The binder covered an arginine-rich surface on the SH2 domain of tyrosine-protein kinase isoform SRK1 from Spongilla lacustris, made up of strands, neighboring loops and part of a helix.

Target sequence: WFLGKIKRVEAEKMLNQSFNQVGSFLIRDSETTPGDFSLSVKDQDRVRHYRVRRLEDGSLFVTRRSTFQILHELVDHYKIETDGLCCKLLYPC

Starting nanobody (VHH): QVQLQESGGGLVQAGGSLRVSCAASGRSISDYTMAWFRQAPGKEREFLAAMTTSGRTKYGDSVRGRFTISRDYAKNSVDLQLDGLRPEDTAVYYCAAVESDFLFSHPRDYDYWGQGTQVTVSS

Numbering is sequential along each chain and follows no antibody scheme. Most starting contacts came from the nanobody's third complementarity-determining region (CDR3), which ran along target His49 to Arg53 and reached loop residues Val62 to Arg64 and Gly84. CDR1 lay by target Arg8. All structures and effects on binding were computed rather than measured, and are at best plausible estimates. Each variant was made from, and compared with, the best design so far, called the baseline.

## Variant 1

Asp31 to Gln, in CDR1, was predicted to leave binding about the same. Glutamine still rested against target Arg8 but gave up the salt bridge, suggesting that this charge pair contributed little. Asp31 stayed.

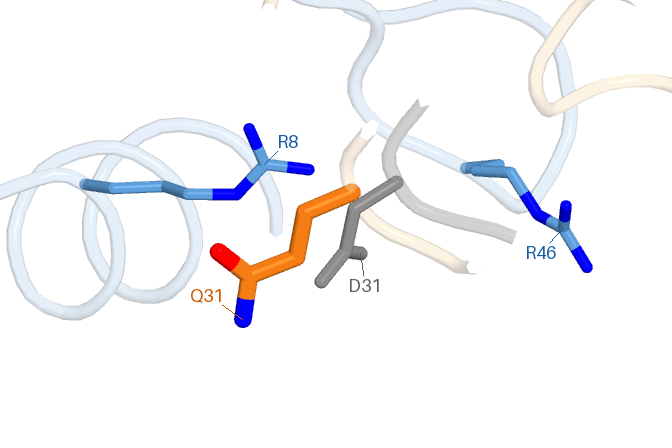
Asp31 to Gln, with the old side chain in gray, the new one in orange, and target Arg8 and Arg46 in blue. Dashes in these pictures mark polar contacts in a single prediction; the discussion ignores those that don't recur across predictions.

## Variant 2

With Phe102 to Asp, in CDR3, the nanobody was expected to be a far weaker binder. The phenyl ring had lain against target Val62, Thr63 and Gly84, and the variant could not be placed reliably. A short, charged side chain was probably a poor substitute for that packing surface.

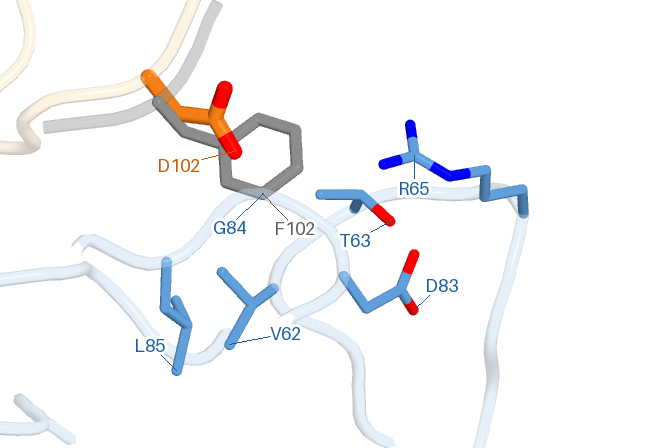
Phe102 to Asp, near target Val62, Thr63, Gly84 and Leu85.

## Variant 3

Asp109 to Tyr, in CDR3, was computed to be highly unfavorable. Aspartate had formed a salt bridge with target Arg64 while its backbone hydrogen-bonded to target Arg53. No dependable binding arrangement emerged with tyrosine, possibly because of the lost charge or the added bulk.

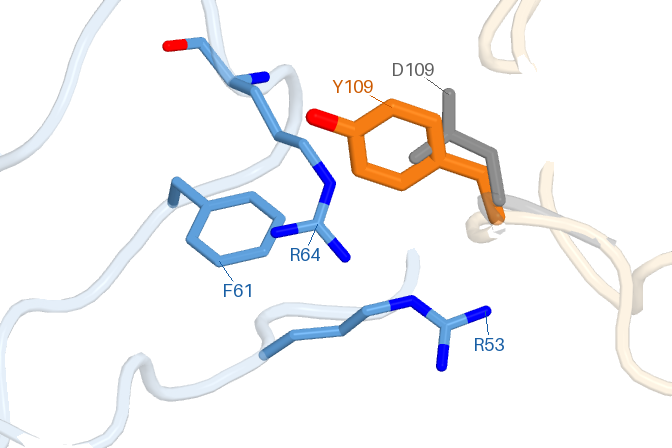
Asp109 to Tyr, overlaid on the baseline pose beside target Arg53, Phe61 and Arg64.

## Variant 4

A variant combining Ser100 to Asp and Arg108 to Thr, both in CDR3, was predicted to bind far worse. Ser100 had fitted against target Tyr50 and Arg51 and hydrogen-bonded to the latter's backbone. Arg108 had leaned on target Arg64 despite their like charges. The new contacts were uncertain, and neither mutation could be blamed alone.

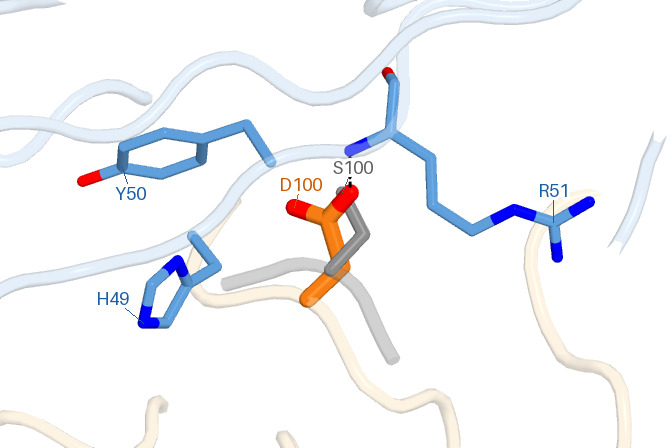
Ser100 to Asp, beside target His49, Tyr50 and Arg51.

## Variant 5

Glu99 to Asp, in CDR3, gave a design predicted to bind more tightly. The residue's salt bridge moved from target Arg8 to target Arg51. Shortening the side chain by one methylene may have positioned the same charge better against the strand that CDR3 already held. Asp99 entered the baseline.

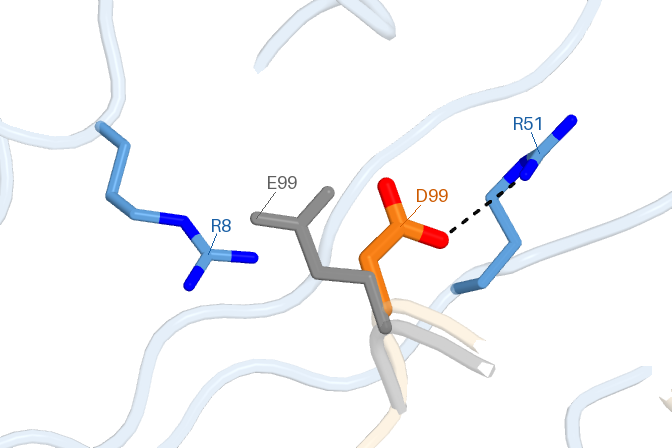
Glu99 to Asp, with target Arg8 and Arg51.

## Variant 6

Ser54 to Arg, in CDR2, was computed to be unfavorable. Serine had only grazed target Arg48. Arginine packed against target Arg48 and Cys86 and hydrogen-bonded to the backbone of target Gly84, but also brought a positive charge close to Arg48. Repulsion may have outweighed the added contacts, and Ser54 was retained.

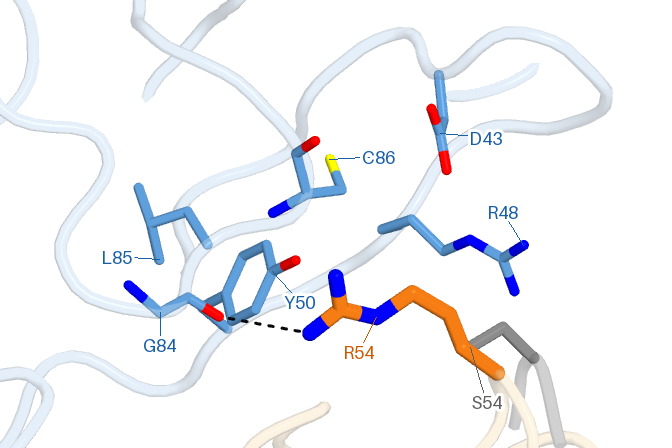
Ser54 to Arg, near target Arg48, Gly84 and Cys86.

## Variant 7

The Asp109 to Arg variant was predicted to bind far more weakly. Its position on the target was unresolved, but the charge reversal replaced the salt-bridge partner of target Arg64 with a cation, also close to target Arg53. Together with the tyrosine result, this suggested a need for an acid here.

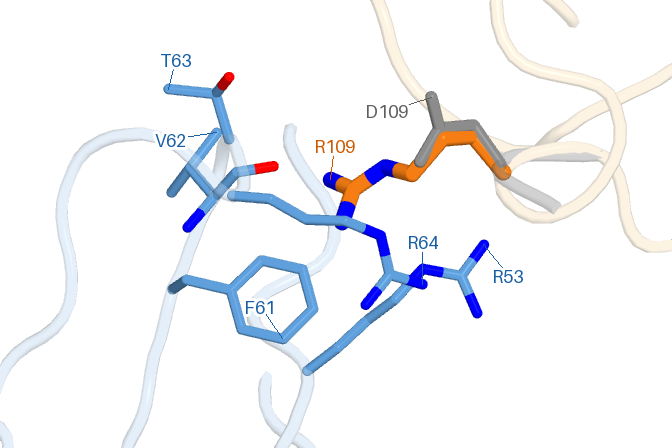
Asp109 to Arg, overlaid on the baseline pose near target Arg53, Thr63 and Arg64.

## Variant 8

With Phe102 to Tyr and Tyr112 to Trp, both in CDR3, the design was expected to be a stronger binder. Tyr102 kept the ring's contacts with target Val62, Thr63 and Gly84, added Leu85, and hydrogen-bonded to target Arg65 and the Asp83 backbone. Trp112 reached target Thr32, whereas tyrosine had made no consistent contact. The new hydroxyl, the larger indole or both could have supplied the gain. Both mutations were carried forward.

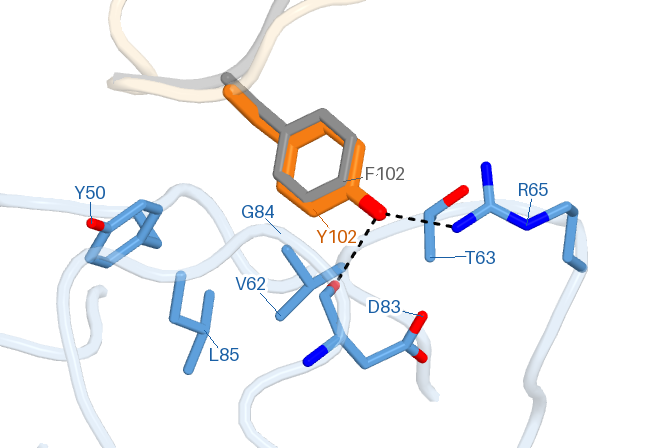
Phe102 to Tyr, among target Val62, Thr63, Arg65, Asp83, Gly84 and Leu85.

## Variant 9

Asp99 to Leu was computed to be strongly unfavorable. In the baseline, Asp99 hydrogen-bonded to target Thr32 as well as pairing with target Arg51. A leucine side chain can do neither, which may explain why no credible complex was obtained.

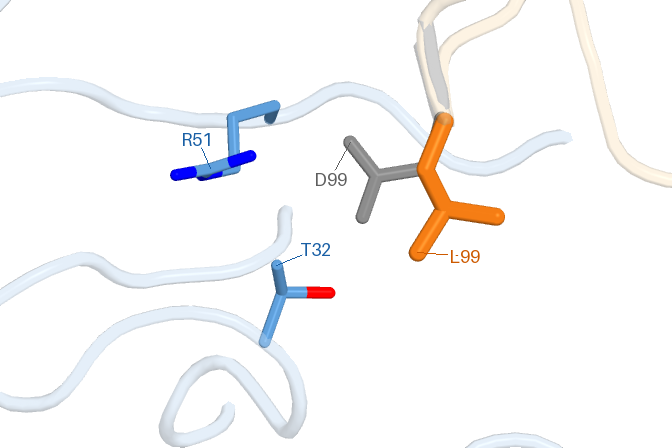
Asp99 to Leu, overlaid on the baseline pose with target Thr32 and Arg51.

## Variant 10

After Ser100 to Thr, the nanobody was predicted to bind worse. The hydrogen bond to the backbone of target Arg51 survived, but packing against target Tyr50 and Arg51 did not. Elsewhere, binder Trp112 lost touch with target Thr32, while binder Ser54 settled against target Arg48. The extra methyl group may have shifted a closely fitted loop. Ser100 stayed.

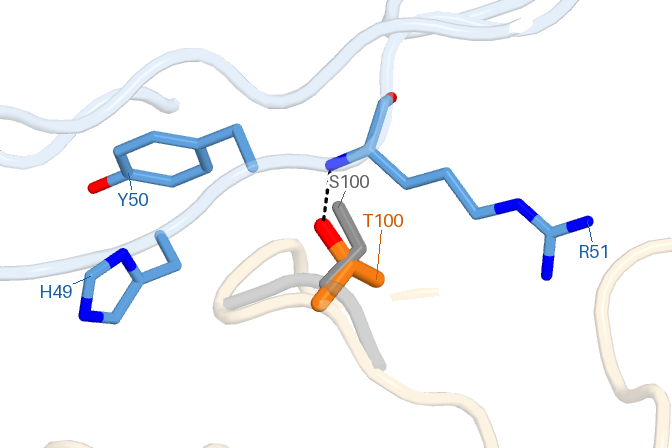
Ser100 to Thr, alongside target His49, Tyr50 and Arg51.

## Variant 11

Arg108 to Lys was computed to be roughly neutral. Packing against the like-charged target Arg64 gave way to a hydrogen bond from the binder backbone to that residue. The exchange apparently balanced out, and the baseline kept arginine.

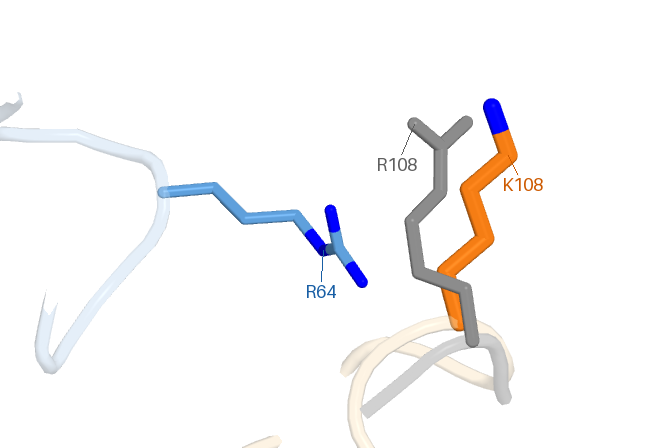
Arg108 to Lys, beside target Arg64.

## Variant 12

Ser54 to Lys together with Asp109 to Asn yielded a design expected to be a much weaker binder. It had no well-defined placement. Asparagine preserved the size of aspartate but removed the charge that paired with target Arg64, while lysine added a cation where serine had brushed target Arg48. Either could have contributed, in keeping with earlier variants at both positions.

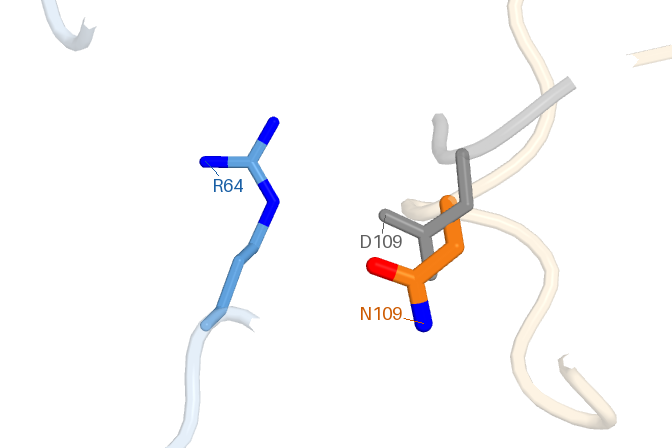
Asp109 to Asn, beside target Arg64.

## Variant 13

The Phe104 to Gln variant, altered in CDR3, was predicted to bind better. Ring packing against target Thr63 was replaced by a hydrogen bond to the backbone of target Val62. A polar amide may have suited this loop's available backbone better than a hydrophobic ring did. Gln104 joined the baseline.

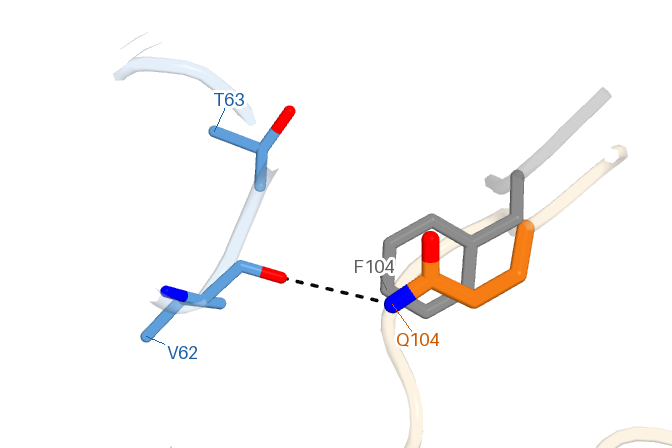
Phe104 to Gln, with target Val62 and Thr63.

## Variant 14

Combining Asp31 to Gln with Ser105 to Leu, in CDR3, left predicted binding essentially unchanged. Gln31 touched target Arg8 but lacked the salt bridge and backbone hydrogen bond of Asp31. Neither residue at binder position 105 made a lasting target contact. The mutations were not kept.

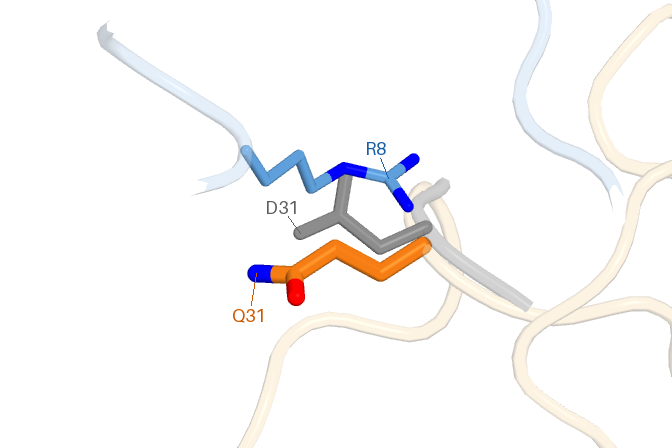
Asp31 to Gln, next to target Arg8.

## Variant 15

Val98 to Asp, in CDR3, was computed to be very unfavorable. Valine had made only marginal contact with target Arg53, and the variant's pose was uncertain, so the contacts did not explain the loss. One possibility is that valine supported the shape of the loop.

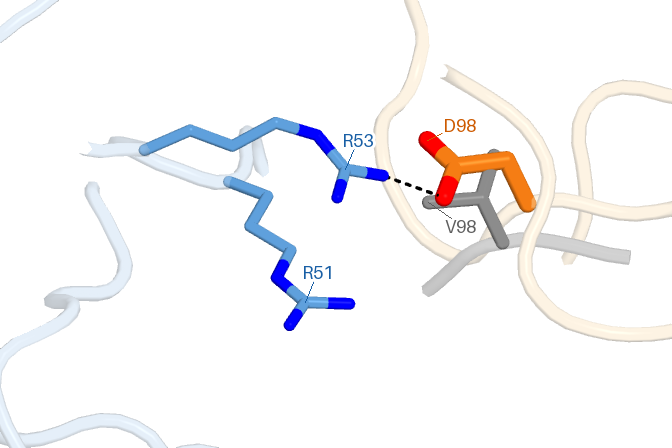
Val98 to Asp, near target Arg51 and Arg53.

## Variant 16

With Ser100 to Val and Arg108 to Tyr, the nanobody was predicted to bind much more weakly. No trustworthy pose was found. Valine introduced branching, as threonine had, and removed the hydroxyl beside target Arg51, while tyrosine replaced the side chain lying against target Arg64. Their separate effects were unknown.

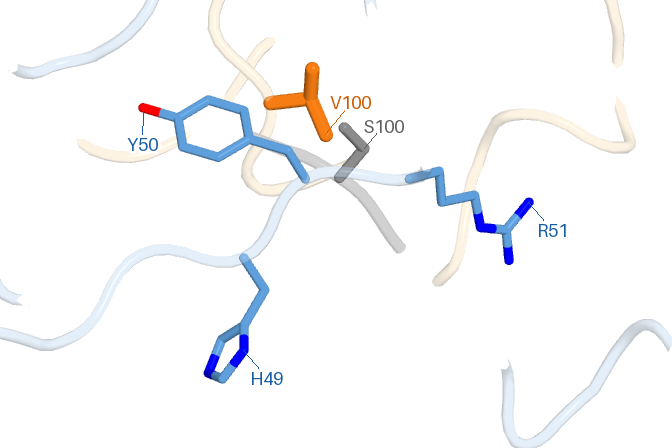
Ser100 to Val, with target His49, Tyr50 and Arg51.

## Resulting design and target preferences

The best design was variant 13, carrying Glu99 to Asp, Phe102 to Tyr, Phe104 to Gln and Tyr112 to Trp. It was predicted to bind far better than the starting nanobody, with moderate confidence in the modelled interface.

Final sequence: QVQLQESGGGLVQAGGSLRVSCAASGRSISDYTMAWFRQAPGKEREFLAAMTTSGRTKYGDSVRGRFTISRDYAKNSVDLQLDGLRPEDTAVYYCAAVDSDYLQSHPRDYDWWGQGTQVTVSS

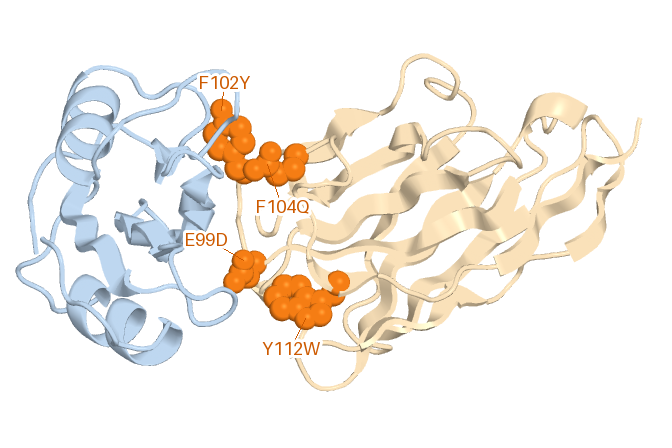
The final complex, with the target in pale blue, the binder in pale orange and the mutated side chains as orange spheres.

The predictions favored a CDR3 with acids placed against the target's arginines: Asp99 at Arg51, Asp109 at Arg64, Asp101 at Arg48, and Asp111 at Arg51 and Arg53. The last two were never varied, and Asp101 also paired backbone to backbone with target His49. Also favored were a small serine at 100 against the target strand, an aromatic ring at 102 between the loops bearing target Val62 and Gly84, and a hydrogen-bonding glutamine at 104. Tyr102 and Trp112 were supported only as a pair.

Binder position 31 tolerated glutamine, and 108 tolerated lysine. The predictions argued against removing the acids at 99 or 109, branching at 100, or adding positive charge at 54. Negative charge appeared useful only at particular sites, since aspartate at 98 or 102 was strongly disfavored even on this basic surface.